# Mutating a nanobody against a Cupriavidus HTH lysR-type domain-containing protein

The target is an HTH lysR-type domain-containing protein from an unclassified Cupriavidus, possibly just one domain of it.

Target sequence: MKLISLHALVLFVEHGDIISAAKAANLQPSRIRYQLRLLEDNLCAPLIKKYRGKCLPTPLGREIYGKAVRTLAMWGAILEDSRRGNSTPTGQSADLLPGEVFGDSAE

Starting nanobody, numbered sequentially along the chain: QVQLQESGGGLVQPGGSLRLSCAASGSISWLIGVGWYRQPPGKQREWVATIYIGGYIKYADSVKGRFAISRDNAKNTVYLQMNDLKPEDTAVYYCNAQSYDSRSWGQGTQVTVSS

The predicted pose of the binder on its target:
Amino acid sequence: MKLISLHALVLFVEHGDIISAAKAANLQPSRIRYQLRLLEDNLCAPLIKKYRGKCLPTPLGREIYGKAVRTLAMWGAILEDSRRGNSTPTGQSADLLPGEVFGDSAE
Amino acid sequence: QVQLQESGGGLVQPGGSLRLSCAASGSISWLIGVGWYRQPPGKQREWVATIYIGGYIKYADSVKGRFAISRDNAKNTVYLQMNDLKPEDTAVYYCNAQSYDSRSWGQGTQVTVSS
């Protein structure tokens, strides 16, 4: 499983359906569907459901979305710290602000 | 490659405000963070603020409470609202975009805080 598959879930949930997510990301819908399928296979659980001919998030997909957002944001912070050179890491001089959800990071 | 274009720099008096913009284009699908760095005259480039996927935000201590970063996803643009500007905020401000395997820089925009 790649972090890009979690990112596809984030886009899908934020935009409400695959077509809207693909348009917002300037991607073909097949790219989003492929990444979501890989994630479903890894999790052994459905994240997409069909309703009135549209692909929508399942309740599990919406629940995992919150964890995916936190995971990707923390990965971004790690990458930024490693790429900053002599800049202070995020822990000493910069904390995550409103929208921050470190409570789950203790898992 | 993602392409970044900064704008909004200029000359302002101490206590004043400026709003910087960073428009992103090109390969923007998988960006995980967009942020601002600055290089004061004769000093090393230093981090200022970053907005991450999901709207999570971090600031350097020197700018907390004075600067606010935000993002307009529809325009693929990140903003830095700079208030209560001080002479030590004088620098070239660079936008930085980060993906999983690379980062890209804009050309920079000059901010000068002087009487």

All structures and outcomes here are computed by a structural model, so they are plausible but have not been checked by experiment.

## Round 1: Ile53 to Val

The binder's Ile53, in CDR2, rests against target His7, Val10, Leu72 and Ala73. With valine, predicted affinity is far lower than for the starting design, which remains the current lead. Val53 keeps His7 and Leu72 but loses Val10 and Ala73, and the pose shifts. This mostly hydrophobic patch probably needs the reach of isoleucine's extra carbon.

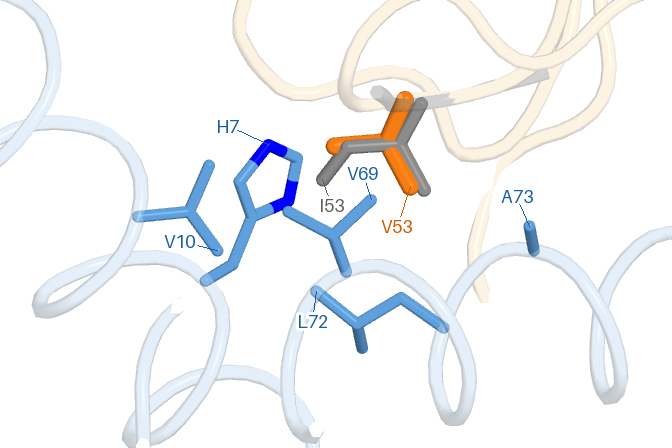
Ile53 to Val beside target His7, Val10, Leu72 and Ala73, with the old side chain gray, the new one orange and target residues blue. The close-ups each come from a single predicted structure, whose polar contacts are dashed; some don't hold up in repeat predictions, and the text doesn't count them.

## Round 2: Leu31 to Ile

Leu31, in CDR1, only grazes target His7. The mutant ranks better and becomes the current lead. Ile31 is just as peripheral, but binder Trp30 now meets target Ile32, and binder Gly55 and Ile57 engage Gly99 in the target's C-terminal tail. The benefit seems indirect, perhaps from the β-branched side chain adjusting the loop.

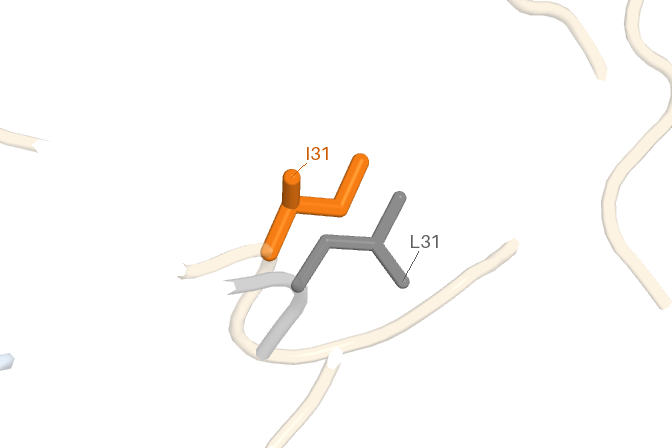
Leu31 to Ile, with no target residue near enough to draw.

## Round 3: Thr50 to His

Thr50, in CDR2, lies against target Glu80 and hydrogen-bonds to it. Histidine underperforms badly in silico. It still touches Glu80, but the hydrogen bond disappears and the binder shifts. A small hydroxyl likely meets this carboxylate at a geometry the bulkier ring cannot match.

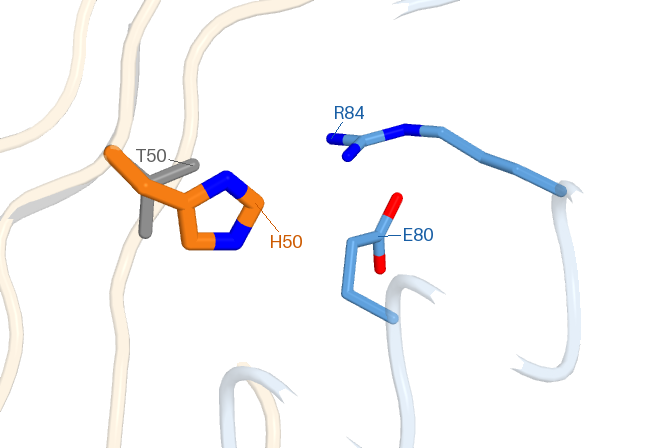
Thr50 to His near target Glu80 and Arg84, with the old binder superimposed on the new pose.

## Round 4: Tyr100 to Pro

In CDR3, Tyr100 contacts target Leu3, Ile4, His7 and Trp75, hydrogen-bonding to His7 and, through its backbone, to Arg83. The proline version ranks worse than the current lead. Only the bond to Arg83 survives, so the likely cost is leaving a hydrophobic patch uncovered.

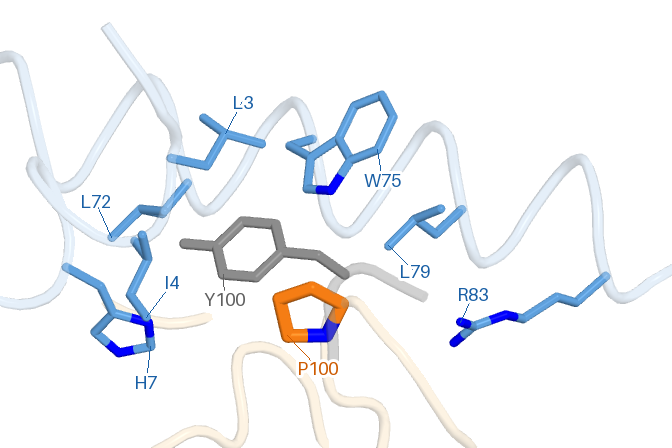
Tyr100 to Pro among target Leu3, Ile4, His7, Trp75 and Arg83.

## Round 5: Gly54 to Trp, Tyr56 to Phe and Arg103 to Tyr

In CDR2, Gly54 brushes target Glu14 and Val69, while Tyr56 leans on Val69, Ala73 and Leu96. Arg103, in CDR3, lies along target Arg83 and hydrogen-bonds to its backbone. Together the mutations rank far worse, and the model cannot place the binder reliably. Crowding by tryptophan or loss of the arginine's bond could contribute, but neither is tested alone.

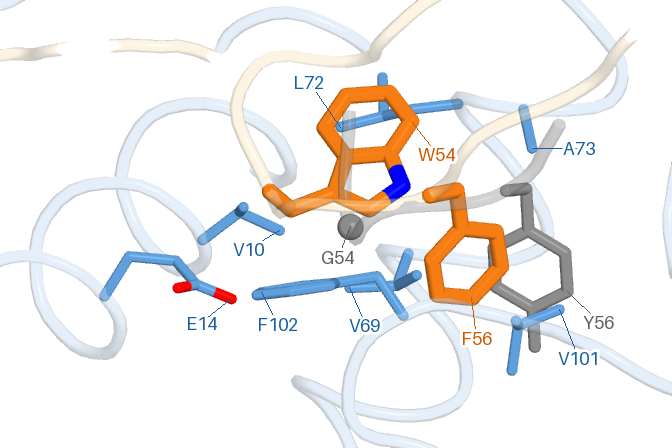
Gly54 to Trp and Tyr56 to Phe near target Val10, Glu14, Val69, Leu72 and Ala73.

## Round 6: Trp30 to Val

Trp30, in CDR1, spreads across target Ile4, His7, Ala8, Leu11, Leu27, Ile32 and Gln35. Predicted affinity drops sharply with valine. The small side chain hardly reaches even His7, and the pose changes. The broad indole appears to be an anchor, filling a largely nonpolar hollow that valine leaves open.

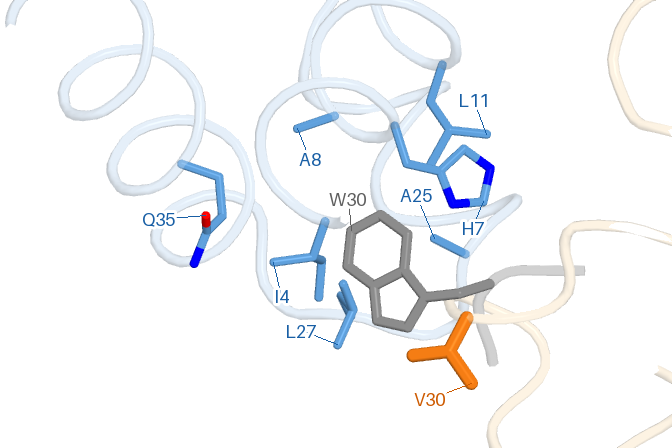
Trp30 to Val with target Ile4, His7, Ala8, Leu11, Leu27 and Gln35.

## Round 7: Ile57 to Leu

Ile57, in CDR2, touches target Gly99 and shares a backbone hydrogen bond with Leu97. Leucine ranks about level with the current lead and is not carried forward. Both contacts persist, suggesting that side-chain branching matters little here.

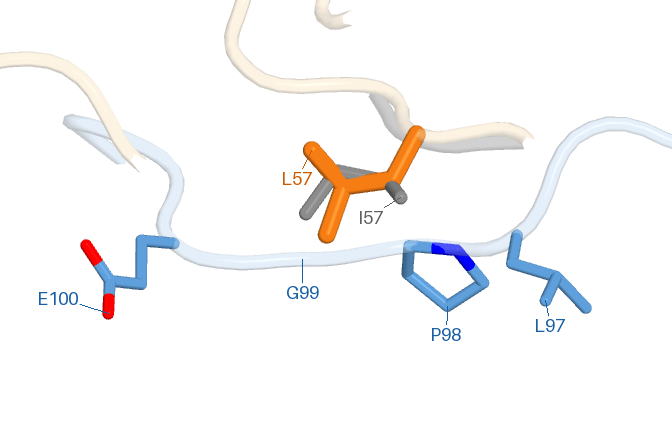
Ile57 to Leu alongside target Leu97 through Glu100.

## Round 8: Tyr52 to Gln

Tyr52, in CDR2, covers target Ala73, Gly76, Ala77 and Leu96 and hydrogen-bonds to Glu80. The mutant underperforms in silico. Gln52 retains only Ala73 and Gly76, the pose moves, and binder Tyr37 also loses its bond to Glu80. The target's small residues leave a flat helical face that probably suits a ring, with the hydroxyl placed to reach the acid.

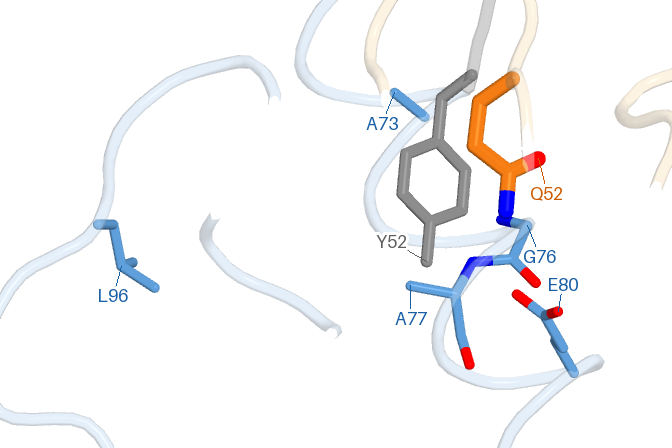
Tyr52 to Gln against target Ala73, Gly76, Ala77, Glu80 and Leu96.

## Round 9: Ile28 to Phe, Gly54 to Gln and Asp101 to Glu

These binder residues make only glancing contact with the target: Ile28 (CDR1) with Ala25 and Asn26, Gly54 with Glu14 and Val69, and Asp101 (CDR3) with Arg83. Predicted affinity is much lower, and no dependable pose emerges. The old contacts do not explain this. Gly54 is replaced here as in round 5, which makes it a suspect without isolating it.

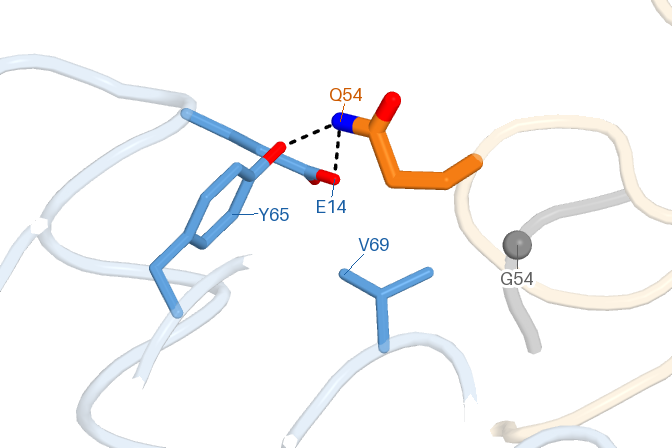
Gly54 to Gln near target Glu14, Tyr65 and Val69.

## Round 10: Tyr100 to Leu

The binder's Tyr100 sits against target Leu3, Ile4, His7 and Trp75, with hydrogen bonds to His7 and Arg83. Leucine performs about equally in silico, so the current lead stands. Leu100 keeps only Leu3 and Ile4, while a shift in pose gives binder Ser29 and Trp30 new hydrogen bonds. Set against proline, this suggests that covering Leu3 and Ile4 matters more than having a ring, though the new bonds may also compensate.

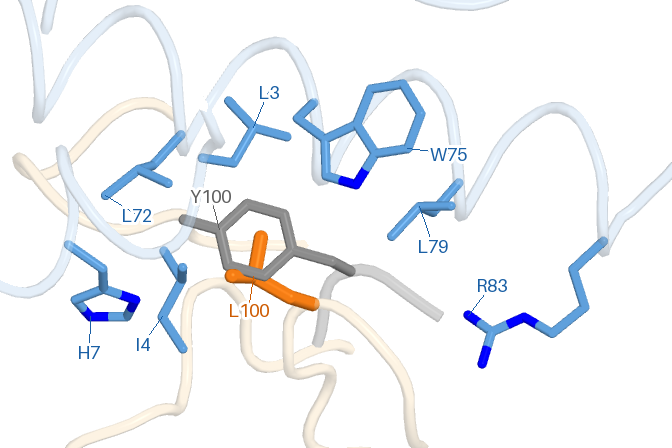
Tyr100 to Leu among target Leu3, Ile4, His7, Trp75 and Arg83.

## Round 11: Ile57 to Pro

Binder Ile57 holds the target's tail through Gly99 and the backbone bond to Leu97. With proline, predicted affinity is essentially unchanged, and the mutation is not kept. Pro57, which has no backbone NH, makes no lasting target contact. The pose shifts and binder Tyr52 and Gly55 also let go of the tail, so that grip seems to be worth little.

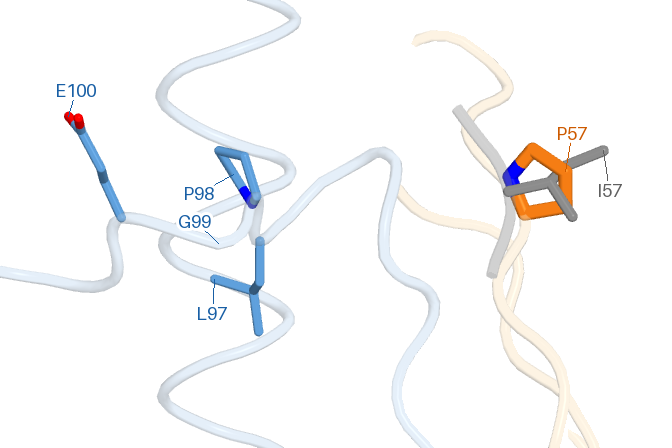
Ile57 to Pro alongside target Leu97 through Glu100.

## Round 12: Ser102 to Asp

Ser102, in CDR3, hydrogen-bonds to target Arg83 through its backbone. The ranking hardly moves, and serine stays. Asp102 makes the same bond but no salt bridge, which may be why an acid near this arginine adds nothing.

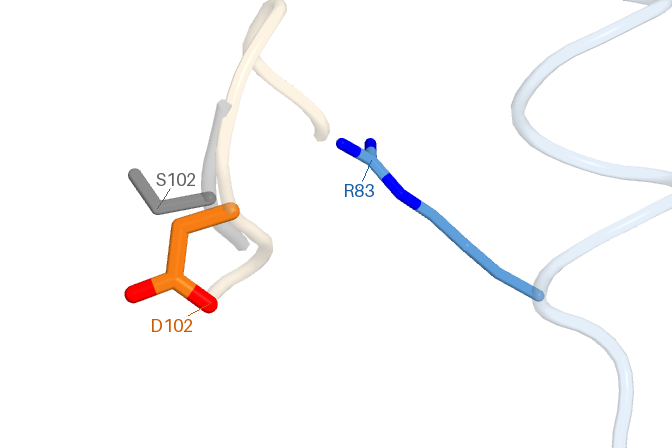
Ser102 to Asp next to target Arg83.

## Round 13: Ser27 to Asn, Gly54 to Asp and Tyr56 to Phe

Binder Ser27, in CDR1, skims target Asn26. Gly54 lightly touches target Glu14 and Val69, and Tyr56 rests on Val69, Ala73 and Leu96. This combination ranks worse. In a shifted pose, Asn27 hydrogen-bonds to Asn26 and Asp54 presses on Val69, Arg70 and Ala73, while Phe56 has no stable contact. Asp54 may be displacing residue 56 from a surface better suited to a nonpolar group, though the effects cannot be separated.

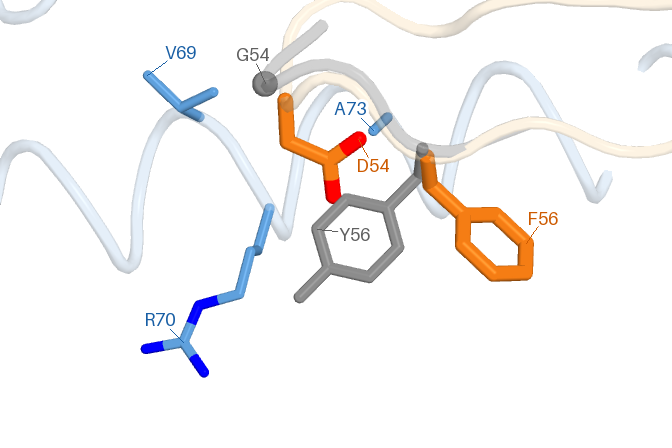
Gly54 to Asp and Tyr56 to Phe by target Val69, Arg70 and Ala73, with the old binder superimposed on the new pose.

## Round 14: Lys58 to Arg

Lys58, in CDR2, forms a salt bridge with target Asp81, touches Ala94 and Leu96, and sits near the like-charged Arg84. The arginine mutant outperforms the current lead in silico and replaces it. Arg58 bridges to both Glu80 and Asp81 and adds contact with Ala77 and Asp95, though Arg84 remains close. Its wide guanidinium group probably spans the neighboring acids better than lysine's single amine.

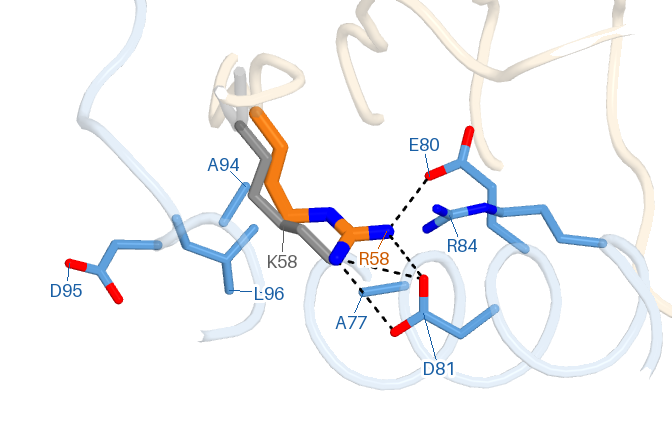
Lys58 to Arg with target Ala77, Glu80, Asp81, Arg84 and Ala94 through Leu96.

## Round 15: Ser102 to Gly

In the current lead, binder Ser102 only just reaches target Arg83. Glycine leaves predicted affinity about the same and is not adopted. Gly102 makes a backbone hydrogen bond to Arg83, as aspartate did, so the side chain looks dispensable.

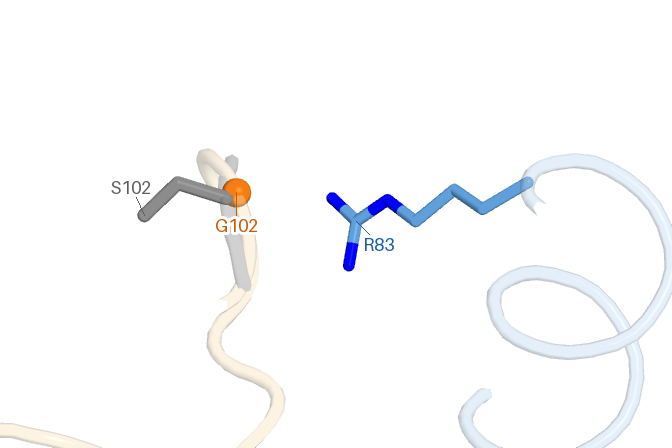
Ser102 to Gly next to target Arg83.

## Round 16: Tyr56 to Ile, Ile57 to Thr and Ser99 to Asp

Binder Tyr56 now contacts target Val69, Arg70 and Ala73, plus Leu96, Leu97 and Pro98 in the tail. Ile57 touches Leu97 and shares a backbone bond with it, and Ser99, in CDR3, bonds to target Arg83 through its backbone. Predicted affinity is higher, making this the current lead.

Ile56 keeps only the helix contacts, Thr57 makes no consistent contact, and Asp99 grazes Leu79 and Arg83. As the pose shifts, binder Ser29 and Asp101 gain backbone bonds to target Ala25 and Arg83, respectively. The binder may sit better on the helices once it releases the tail, but no single mutation can take the credit.

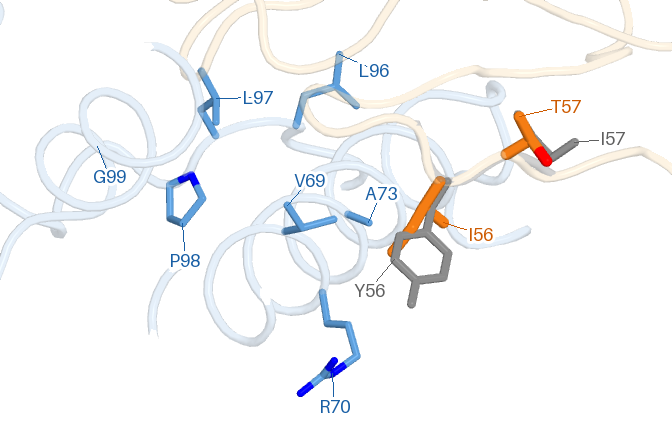
Tyr56 to Ile and Ile57 to Thr near target Val69, Arg70, Ala73 and Leu96 through Gly99.

## Round 17: Ser27 to His

The binder's Ser27 makes slight contact with target Asn26. Histidine ranks about the same, leaving the current lead in place. His27 finds no regular partner, as might be expected at the edge of the interface.

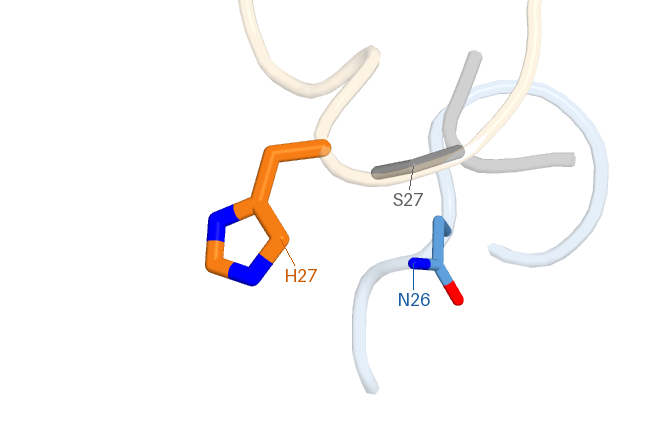
Ser27 to His near target Asn26.

## Round 18: Ser29 to Gln, Tyr52 to Thr and Ser102 to Val

Binder Ser29, in CDR1, touches target Leu27 and bonds to the Ala25 backbone through both its side chain and main chain. Tyr52 covers target Ala73, Gly76 and Ala77 and bonds to Glu80, while Ser102 grazes Arg83. The mutant underperforms by a wide margin in silico and is dropped.

Gln29 keeps only Leu27, Thr52 trades the helix for target Phe102, and Val102 has no settled contact. The pose shifts, and binder Arg58 loses its bridge to Asp81. Removing the tyrosine probably contributes, given round 8, but the other mutations may too.

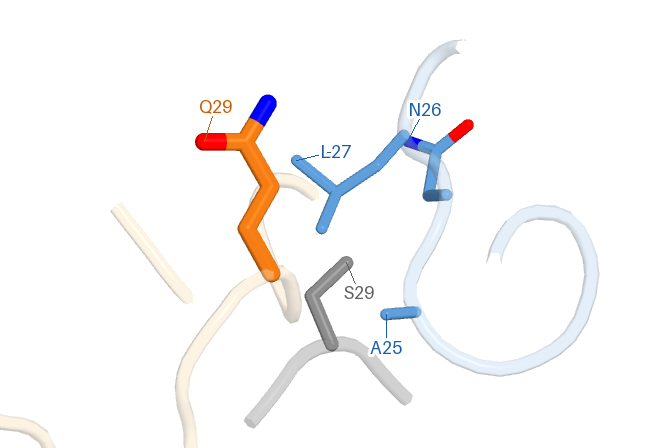
Ser29 to Gln beside target Ala25, Asn26 and Leu27.

## The final design

The best design comes from round 16 and ranks far better than the start, with a confidently modelled interface. It carries Leu31 to Ile, Tyr56 to Ile, Ile57 to Thr, Lys58 to Arg and Ser99 to Asp.

Final sequence: QVQLQESGGGLVQPGGSLRLSCAASGSISWIIGVGWYRQPPGKQREWVATIYIGGITRYADSVKGRFAISRDNAKNTVYLQMNDLKPEDTAVYYCNAQDYDSRSWGQGTQVTVSS

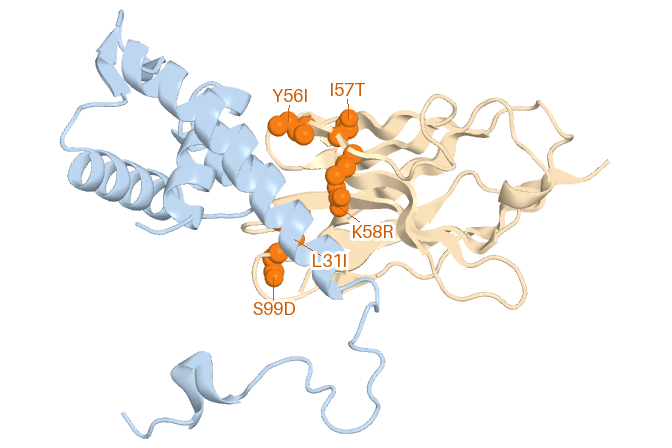
The final complex, with the target pale blue, the binder pale orange and side chains that differ from the start as orange spheres.

## What this target wants from a binder

The predictions favor well-filled hydrophobic patches on the target's helices. That means a large aromatic at binder position 30 against target Ile4, His7, Ala8 and Leu11, isoleucine at 53 against Val10 and Leu72, and tyrosine or leucine at 100 over Leu3 and Ile4. Isoleucine is also preferred to leucine at 31, apparently for indirect reasons.

Target Glu80 is the modelled polar hub. It is served by the binder's small hydroxyl at 50, a tyrosine at 52 lying flat on the helix, and an arginine at 58 that also reaches Asp81.

Binder positions 27, 57 and 102 tolerate the single mutations tried, and contacts with the target's tail appear optional. The predictions argue against shrinking binder residues 30, 52 or 53, and against histidine at 50 or proline at 100. Keeping Gly54 is also prudent, since every design that replaces it ranks worse, although always alongside other mutations.